# Designing an antibody against the chi subunit of DNA polymerase III

A phenylalanine sits on a loop of the chi subunit of DNA polymerase III from Gammaproteobacteria, offering its ring to a partner. It belongs to the site addressed here by an antibody Fv. All structures and binding outcomes below come from computational prediction, not from measurement.

Target: MNQGCFYLLPDHAGPDAPEQLACRLATDAYRQGLGVFIHTRDQAQAEALDELLWQQSPDSFVAHNLQGEGPRQGAPVVIGWQAPHQGRPLLINLAPQAPAFARRFNRLLDFVPPDEAGKQLARERFKAYRQAGVELTTAPAPSQTEDA

Starting design: VH: EVQLQESGPSLVKPSQTLSLTCSVTGDSVTRIRWSWIRKFPGNKLEYMGYISLSGKAYYHPSLKSRISITRDTSKNQHYLQLSSVTTEDTATYYCANYYLDYWGEGTLVTVSA VL: DIVLTQSPATLSVTPGDSVSLSCRASQSIGKGIHWYQQKSHESPRLLIKYANMLESGIPSRFSGSGSGTDFTLSINSVETEDFGMYFCQQQMHRLMTFGGGTKLEIK

Here is the predicted structure of the unmutated complex.
């Protein structure tokens, strides 16, 4: 059974909150030994996530590469804006549309931003995932200022 | 199958600009990030910098005032320029992908009067 | 500014010996270390990525271990084709650095 969770971002969340939370979730999954695909809307967002992962403290190292780069077996965390060739257990979606390949993943994570336009897009993604047979829950996003 | 080939002069005079070309076959120069690395006499490797997917370049701080990495998408090539060279820049120069898992054959550049 | 210190500088062994090569980082880099082999007149060849992930096509006698600041490349039963230079390389930051290398030579 494919399962998914939408994290509800707080009303005061900044415009980069989904990206910052995605990096934390990927770091947590990496530490648990889970492979991750982070799906981005475009190349620019993928490069921004690559930069955010590098800027983390040394104790938060995450082995990662951009989709299509790196060795044949790849890194445990891959960031890309196109359908992946290789499967991984966890999808983290940052794109505005539900990816057609979401059913290929055992679990997926998605986000509900605080603005109304973003909430509308998230409702459309939620509907698309449910129509694809994904079992969905929602949860409040953990506080970014209280994460230490 | 991706292949990388460095080309350029094997001898450069001090104070001139070293210019090298990396020709990419089997892939697009815009699909991934590309790096330049050099190996000095005595087997010391130095990472010089890379060009990103958008075409922005990032350089090792020790070279930042002298180095330029660029690309030409129509020729499927990327380039290294190193200005104001000295004999200490004598090295074998390699191009590679960003993650350094495949490399060109390398080209020896000697800086001598 | 991450400095990688490799030791020993030279290691003389007989084929069949098992060896360990050391790489120490000046600060913690997690598992952000890669290992390369370079033989005379050849380009560097990736052996191990992210401390312990063996690259496709590399013989299983090669392995890597470590996390944080201390890393080891191990070769179980050295073969004649294994002699050459070995480099560690860090990828904790976008601008990488290399260790000074260990020369593995026949005794």
């Amino acid at each position: 059974m494919n399962q998914g969770c939408f994290y509800l971002l707080p009303d005061h969340a900044g415009p980069d909150a989904p990206e910052q939370l995605a990096c934390r979730l990927a770091t947590d999954a990496y530490r648990q030994g889970l492979g991750v695909f982070i799906h981005t809307r475009d190349q620019a967002q993928a490069e921004a996530l690559d930069e955010l992962l590098w800027q983390q403290s040394p104790d938060s190292f995450v082995a990662h590469n951009l989709q299509g780069e790196g060795p044949r077996q790849g890194a445990p965390v891959v960031i890309g804006w196109q359908a992946p060739h290789q499967g991984r257990p966890l999808l983290i979606n940052l794109a505005p549309q539900a990816p057609a390949f979401a059913r290929r993943f055992n679990r997926l994570l998605d986000f509900v931003p605080p603005d109304e336009a973003g909430k509308q897009l998230a409702r459309e993604r939620f509907k698309a995932y449910r129509q694809a047979g994904v079992e969905l829950t929602t949860a409040p996003a953990p506080s970014q200022t209280e994460d230490a | 199958e991706v292949q990388l080939q460095e080309s350029g002069p094997s001898l450069v005079k001090p104070s001139q600009t070293l210019s090298l070309t990396c020709s990419v076959t089997g892939d697009s120069v815009t699909r991934i990030r590309w790096s330049w690395i050099r190996k000095f006499p005595g087997n010391k490797l130095e990472y010089m910098g890379y060009i990103s997917l958008s075409g922005k370049a990032y350089y090792h701080p020790s070279l930042k005032s002298r180095i330029s990495i660029t690309r030409d998408t129509s020729k499927n090539q990327h380039y290294l320029q190193l200005s104001s060279v000295t004999t200490e820049d004598t090295a074998t120069y390699y191009c590679a992908n960003y993650y350094l898992d495949y490399w060109g054959e390398g080209t020896l550049v000697t800086v001598s009067a | 500014d991450i400095v990688l210190t490799q030791s020993p500088a030279t290691l003389s062994v007989t084929p069949g010996d098992s060896v360990s090569l050391s790489c120490r980082a000046s600060q913690s880099i997690g598992k952000g270390i890669h290992w390369y082999q370079q033989k005379s007149h050849e380009s560097p060849r990736l052996l191990i990525k992210y401390a312990n992930m063996l690259e496709s096509g590399i013989p299983s006698r090669f392995s890597g271990s470590g996390s944080g600041t201390d890393f080891t490349l191990s070769i179980n039963s050295v073969e004649t084709e294994d002699f050459g230079m070995y480099f560690c390389q860090q990828q904790m930051h976008r601008l990488m650095t290399f260790g000074g290398g260990t020369k593995l030579e026949i005794k």

The prefixes H: and L: mark the antibody's heavy and light chains, each numbered sequentially. Unprefixed residues belong to the target. Besides that phenylalanine, F61, the site includes helical residues such as E47, D50, E51 and W54, a strand from H64 to L66, and a loop from E69 to P76. Each variant is built on the working design, the best so far, and compared with it.

## The acidic patch and the F61 flank

Of the two, the working design and the H:L53I + L:R94K variant, the better predicted binder is the working design. H:L53, in CDR-H2, rests against Q43, E47 and W81, and its backbone hydrogen-bonds to E47. L:R94, in CDR-L3, pairs with E51 and lies against W54. Isoleucine branches closer to the backbone and lysine lacks arginine's flat guanidinium, so either could spoil the fit. The variant has no reliable pose to tell us which.

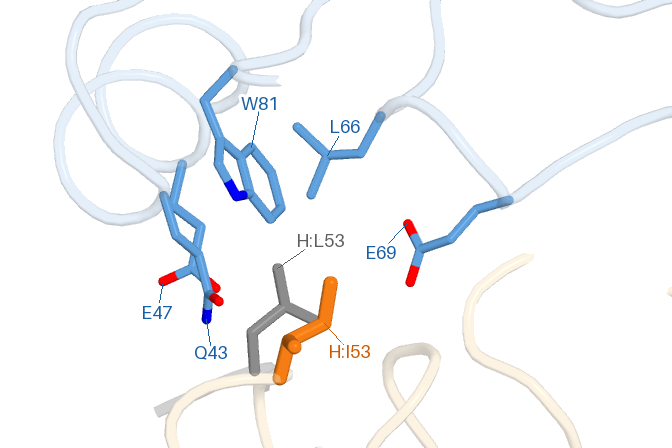
H:L53I beside Q43, E47 and W81, with the old side chain gray, the new one orange and target residues blue. Throughout, dashed lines are the polar contacts of just the one model drawn; some don't hold up in repeat predictions, and the text doesn't count them.

One would expect H:R33T + L:S28F to bind more weakly than the working design. H:R33, in CDR-H1, forms salt bridges with D50 and E69, touches L66 and hydrogen-bonds to E69 through its backbone. L:S28, in CDR-L1, only grazes P58 and D59. No dependable pose emerges, but losing the charge pairs seems the likelier cause.

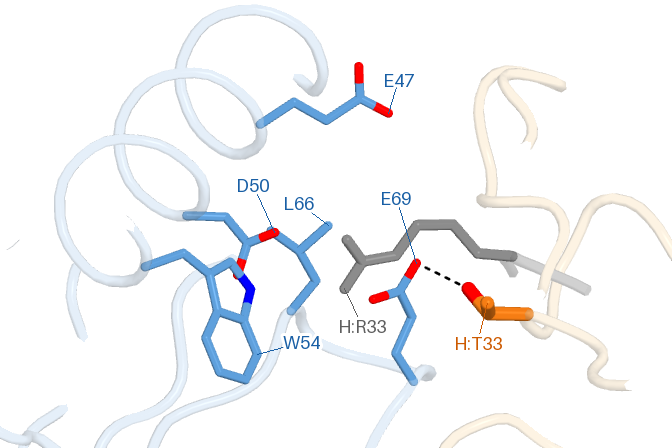
H:R33T near D50, L66 and E69.

For H:R33P + H:S54P, the predicted effect on binding is unfavorable. Proline at H:33 offers neither a charge nor a backbone NH, while H:S54 makes only glancing contact with Q43 and E47. Two prolines may also distort their loops, though the pose is too uncertain to show it.

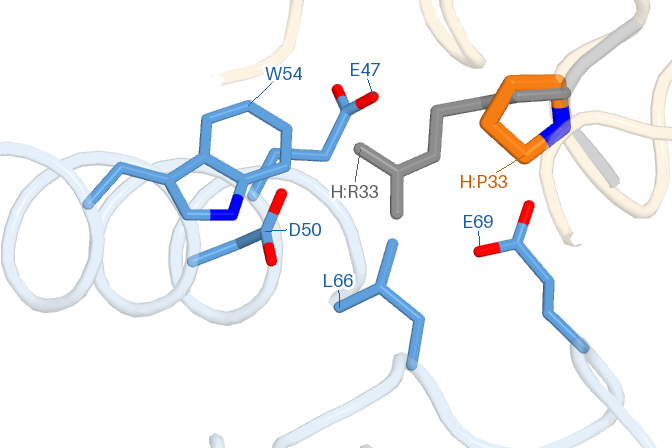
H:R33P, laid onto the earlier design's pose, near D50, L66 and E69.

The bottom line on L:G32W + L:Y50L is poorer predicted binding. L:Y50, in CDR-L2, lies against F61, A63 and A75 and hydrogen-bonds to the backbone of H64. Leucine has neither its ring nor its hydroxyl. L:G32, in CDR-L1, just brushes F61, and tryptophan there may be too bulky. The variant cannot be placed with confidence, and both explanations remain open.

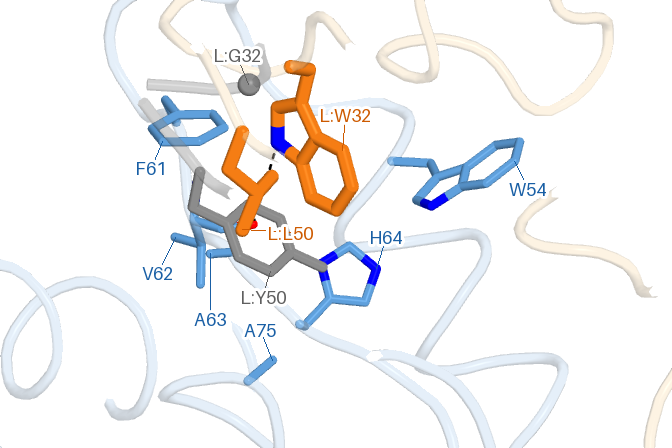
L:Y50L and L:G32W near F61, A63, H64 and A75.

Relative to the working design, H:R33S + H:Y99I is predicted to bind worse. H:Y99, in CDR-H3, covers N65, E69 and G70 and hydrogen-bonds to the backbone of L66. The edits change two neighbors of E69 at once, and no trustworthy pose results. Since the arginine also goes, we learn little about H:99 itself.

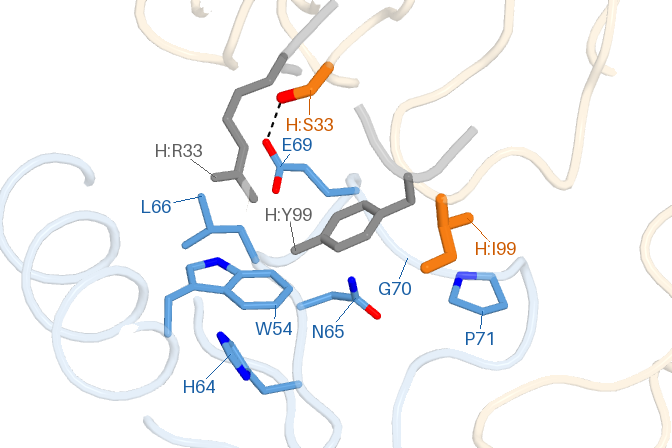
H:Y99I and H:R33S near N65, L66, E69 and G70.

With H:L53D, predicted binding goes down, and the pose is again unsettled. This single edit replaces the leucine contacting Q43, E47 and W81 with a short acid. A reasonable inference is that it gives up nonpolar packing and brings a negative charge too close to E47.

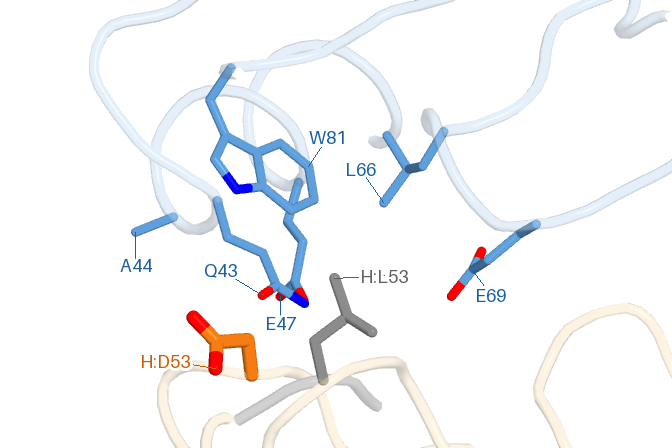
H:L53D near Q43, E47, E69 and W81.

Between the working design and L:G32I + L:E55M, the prediction favors the working design. Both original residues are marginal contacts, L:G32 with F61 and L:E55 with P71, so the old contacts do not explain the loss, and there is no firm new pose. Both variants that enlarge L:G32 fare worse, which hints at limited room, but each carries a second edit.

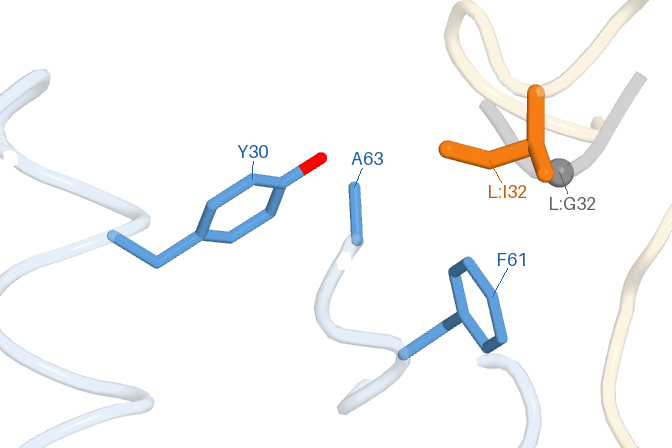
L:G32I near Y30, F61 and A63.

We would expect H:R33G + L:S28R to bind less tightly than the working design. Glycine leaves D50 and E69 without their positive partner. The new arginine, at a position that only skims P58 and D59, evidently does not compensate, and no convincing pose is found.

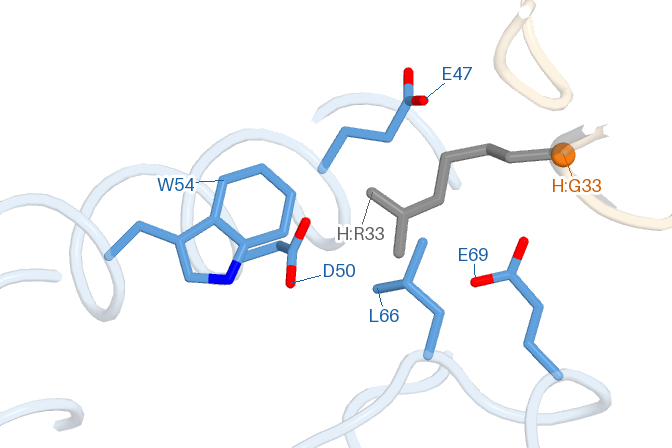
H:R33G, laid onto the earlier design's pose, near D50, L66 and E69.

L:Y50M is computed to be unfavorable for binding, and it yields no well-defined pose. Here the tyrosine is changed alone. Methionine is nonpolar but flexible, and presumably cannot replace a flat ring against F61, A63 and A75 or the hydrogen bond to H64. None of the edits so far is carried forward.

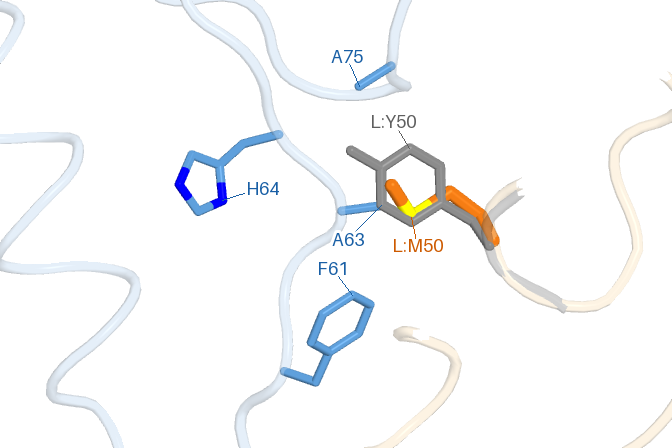
L:Y50M, laid onto the earlier design's pose, near F61, A63, H64 and A75.

## The loops around P71 and P58

For L:K49L, the upshot is improved predicted binding. This framework position touches P71 both as lysine and as leucine. Nearby, L:Y50 gains a hydrogen bond to N65 and L:M53 comes to rest on Q73, while H:D101 loses its packing against G70. A proline ring offers nothing to a charge, so leucine probably suits it better and lets the neighbors settle. The edit joins the working design.

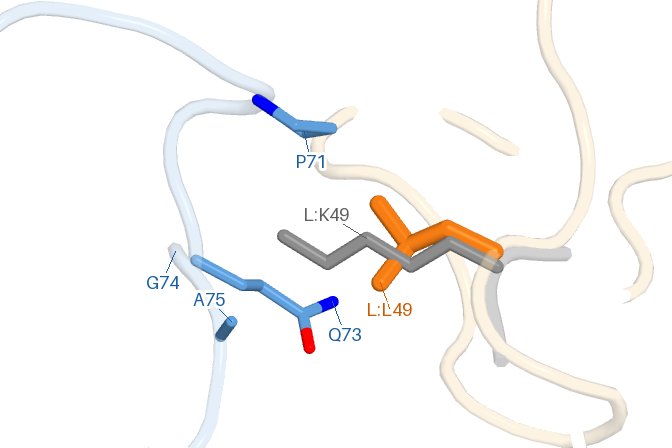
L:K49L near P71, Q73, G74 and A75.

Compared with this new working design, H:D101S + L:M92R is predicted to bind better. In CDR-L3, arginine keeps the methionine's contacts with P58 and F61 and adds hydrogen bonds to the backbone of Q56 and S57. Its aliphatic stem can pack while its tip donates to carbonyl oxygens. In CDR-H3, H:D101 is by now only brushing G70 and P71, and serine makes no lasting contact. The new hydrogen bonds are an appealing explanation, but removing an acid near an acidic site could also help. Both edits are kept.

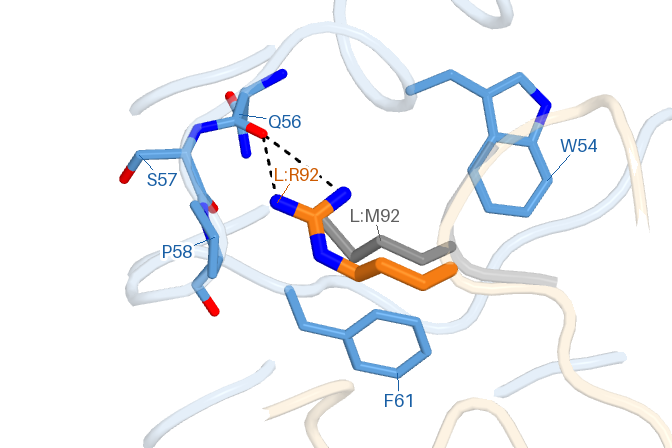
L:M92R near W54, Q56, S57, P58 and F61.

## The central strand and its neighbors

With H:Y98F + H:Y99M, predicted binding goes up. H:98 remains peripheral, going from faint contact with W54 and E69 to E69 alone. Methionine at H:99 still covers N65, E69 and G70 but gives up the tyrosine's hydrogen bond, which by now goes to the backbone of H64. CDR-H1 also loses contacts: the hydrogen bond from H:R31 to G68, the packing of H:I32 on E69, and the backbone bond from H:R33 to E69. The contacts therefore do not account for the gain, and neither edit can be credited alone. Both are carried forward.

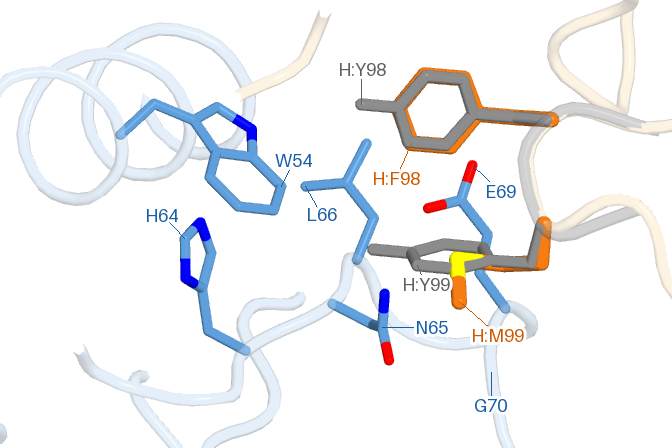
H:Y99M and H:Y98F near W54, H64, N65, E69 and G70.

Of the working design and L:K31M + L:Y50W, neither is clearly the better predicted binder. In CDR-L1, methionine packs against F61, where lysine only grazes Y30 and F61. Tryptophan keeps the tyrosine's contacts with F61 and A63 and its hydrogen bond to N65. It trades the hydrogen bond to H64 for packing on H64 and A75. Set beside the leucine and methionine variants, this suggests that L:50 needs an aromatic ring with a hydrogen-bond donor. The working design stays unchanged.

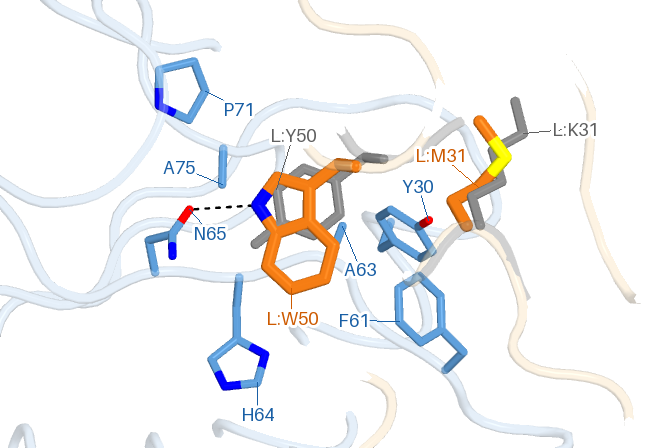
L:Y50W and L:K31M near Y30, F61, A63, H64, N65 and A75.

One would expect H:R33A to bind far more weakly than the working design. Alanine merely touches E69, and both salt bridges and the L66 contact disappear. The surroundings shift too. H:L53 loses Q43 and its backbone bond to E47 while reaching E69, H:M99 exchanges E69 for P71, and H:Y102 gains a hydrogen bond to R72. This edit isolates the arginine and suggests that its charge pairs hold the heavy chain in place, consistent with all the earlier replacements at H:33. It is not kept.

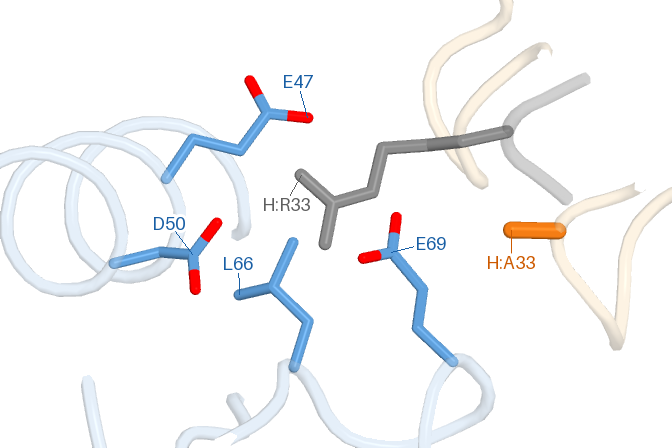
H:R33A near E47, D50, L66 and E69.

## The whole interface

The best design overall carries H:Y98F + H:Y99M + H:D101S + L:K49L + L:M92R. It is predicted to bind far better than the starting design, with a confidently modelled interface.

Final design: VH: EVQLQESGPSLVKPSQTLSLTCSVTGDSVTRIRWSWIRKFPGNKLEYMGYISLSGKAYYHPSLKSRISITRDTSKNQHYLQLSSVTTEDTATYYCANFMLSYWGEGTLVTVSA VL: DIVLTQSPATLSVTPGDSVSLSCRASQSIGKGIHWYQQKSHESPRLLILYANMLESGIPSRFSGSGSGTDFTLSINSVETEDFGMYFCQQQRHRLMTFGGGTKLEIK

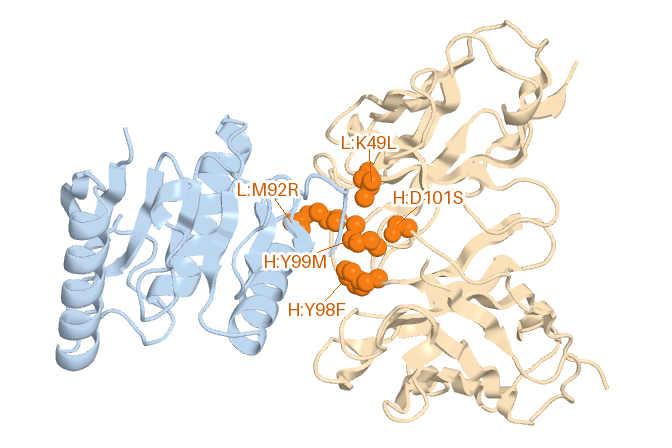
The final complex, with the target pale blue, the binder pale orange and side chains that differ from the start as orange spheres.

The predictions favor, above all, an arginine at H:33 bridging D50 and E69. Next to it they favor leucine at H:53 against Q43, E47 and W81. L:R94 pairs with E51 and lies on W54, though it is never changed alone.

Across F61, A63, H64 and N65, the predictions favor an aromatic donor at L:50, with tyrosine sufficient and tryptophan apparently tolerated. Over P71 they prefer leucine to lysine at L:49, accompanied by L:M53 on P71 and Q73 and L:S56 on R72. With the caveat that both arrive in paired edits, arginine suits L:92, where it finally reaches the backbone of W54, Q56 and S57, and methionine suffices at H:99 over N65, E69 and G70.

They argue against small or uncharged residues at H:33, an acid at H:53, aliphatic replacements at L:50 and, more tentatively, bulk at L:32.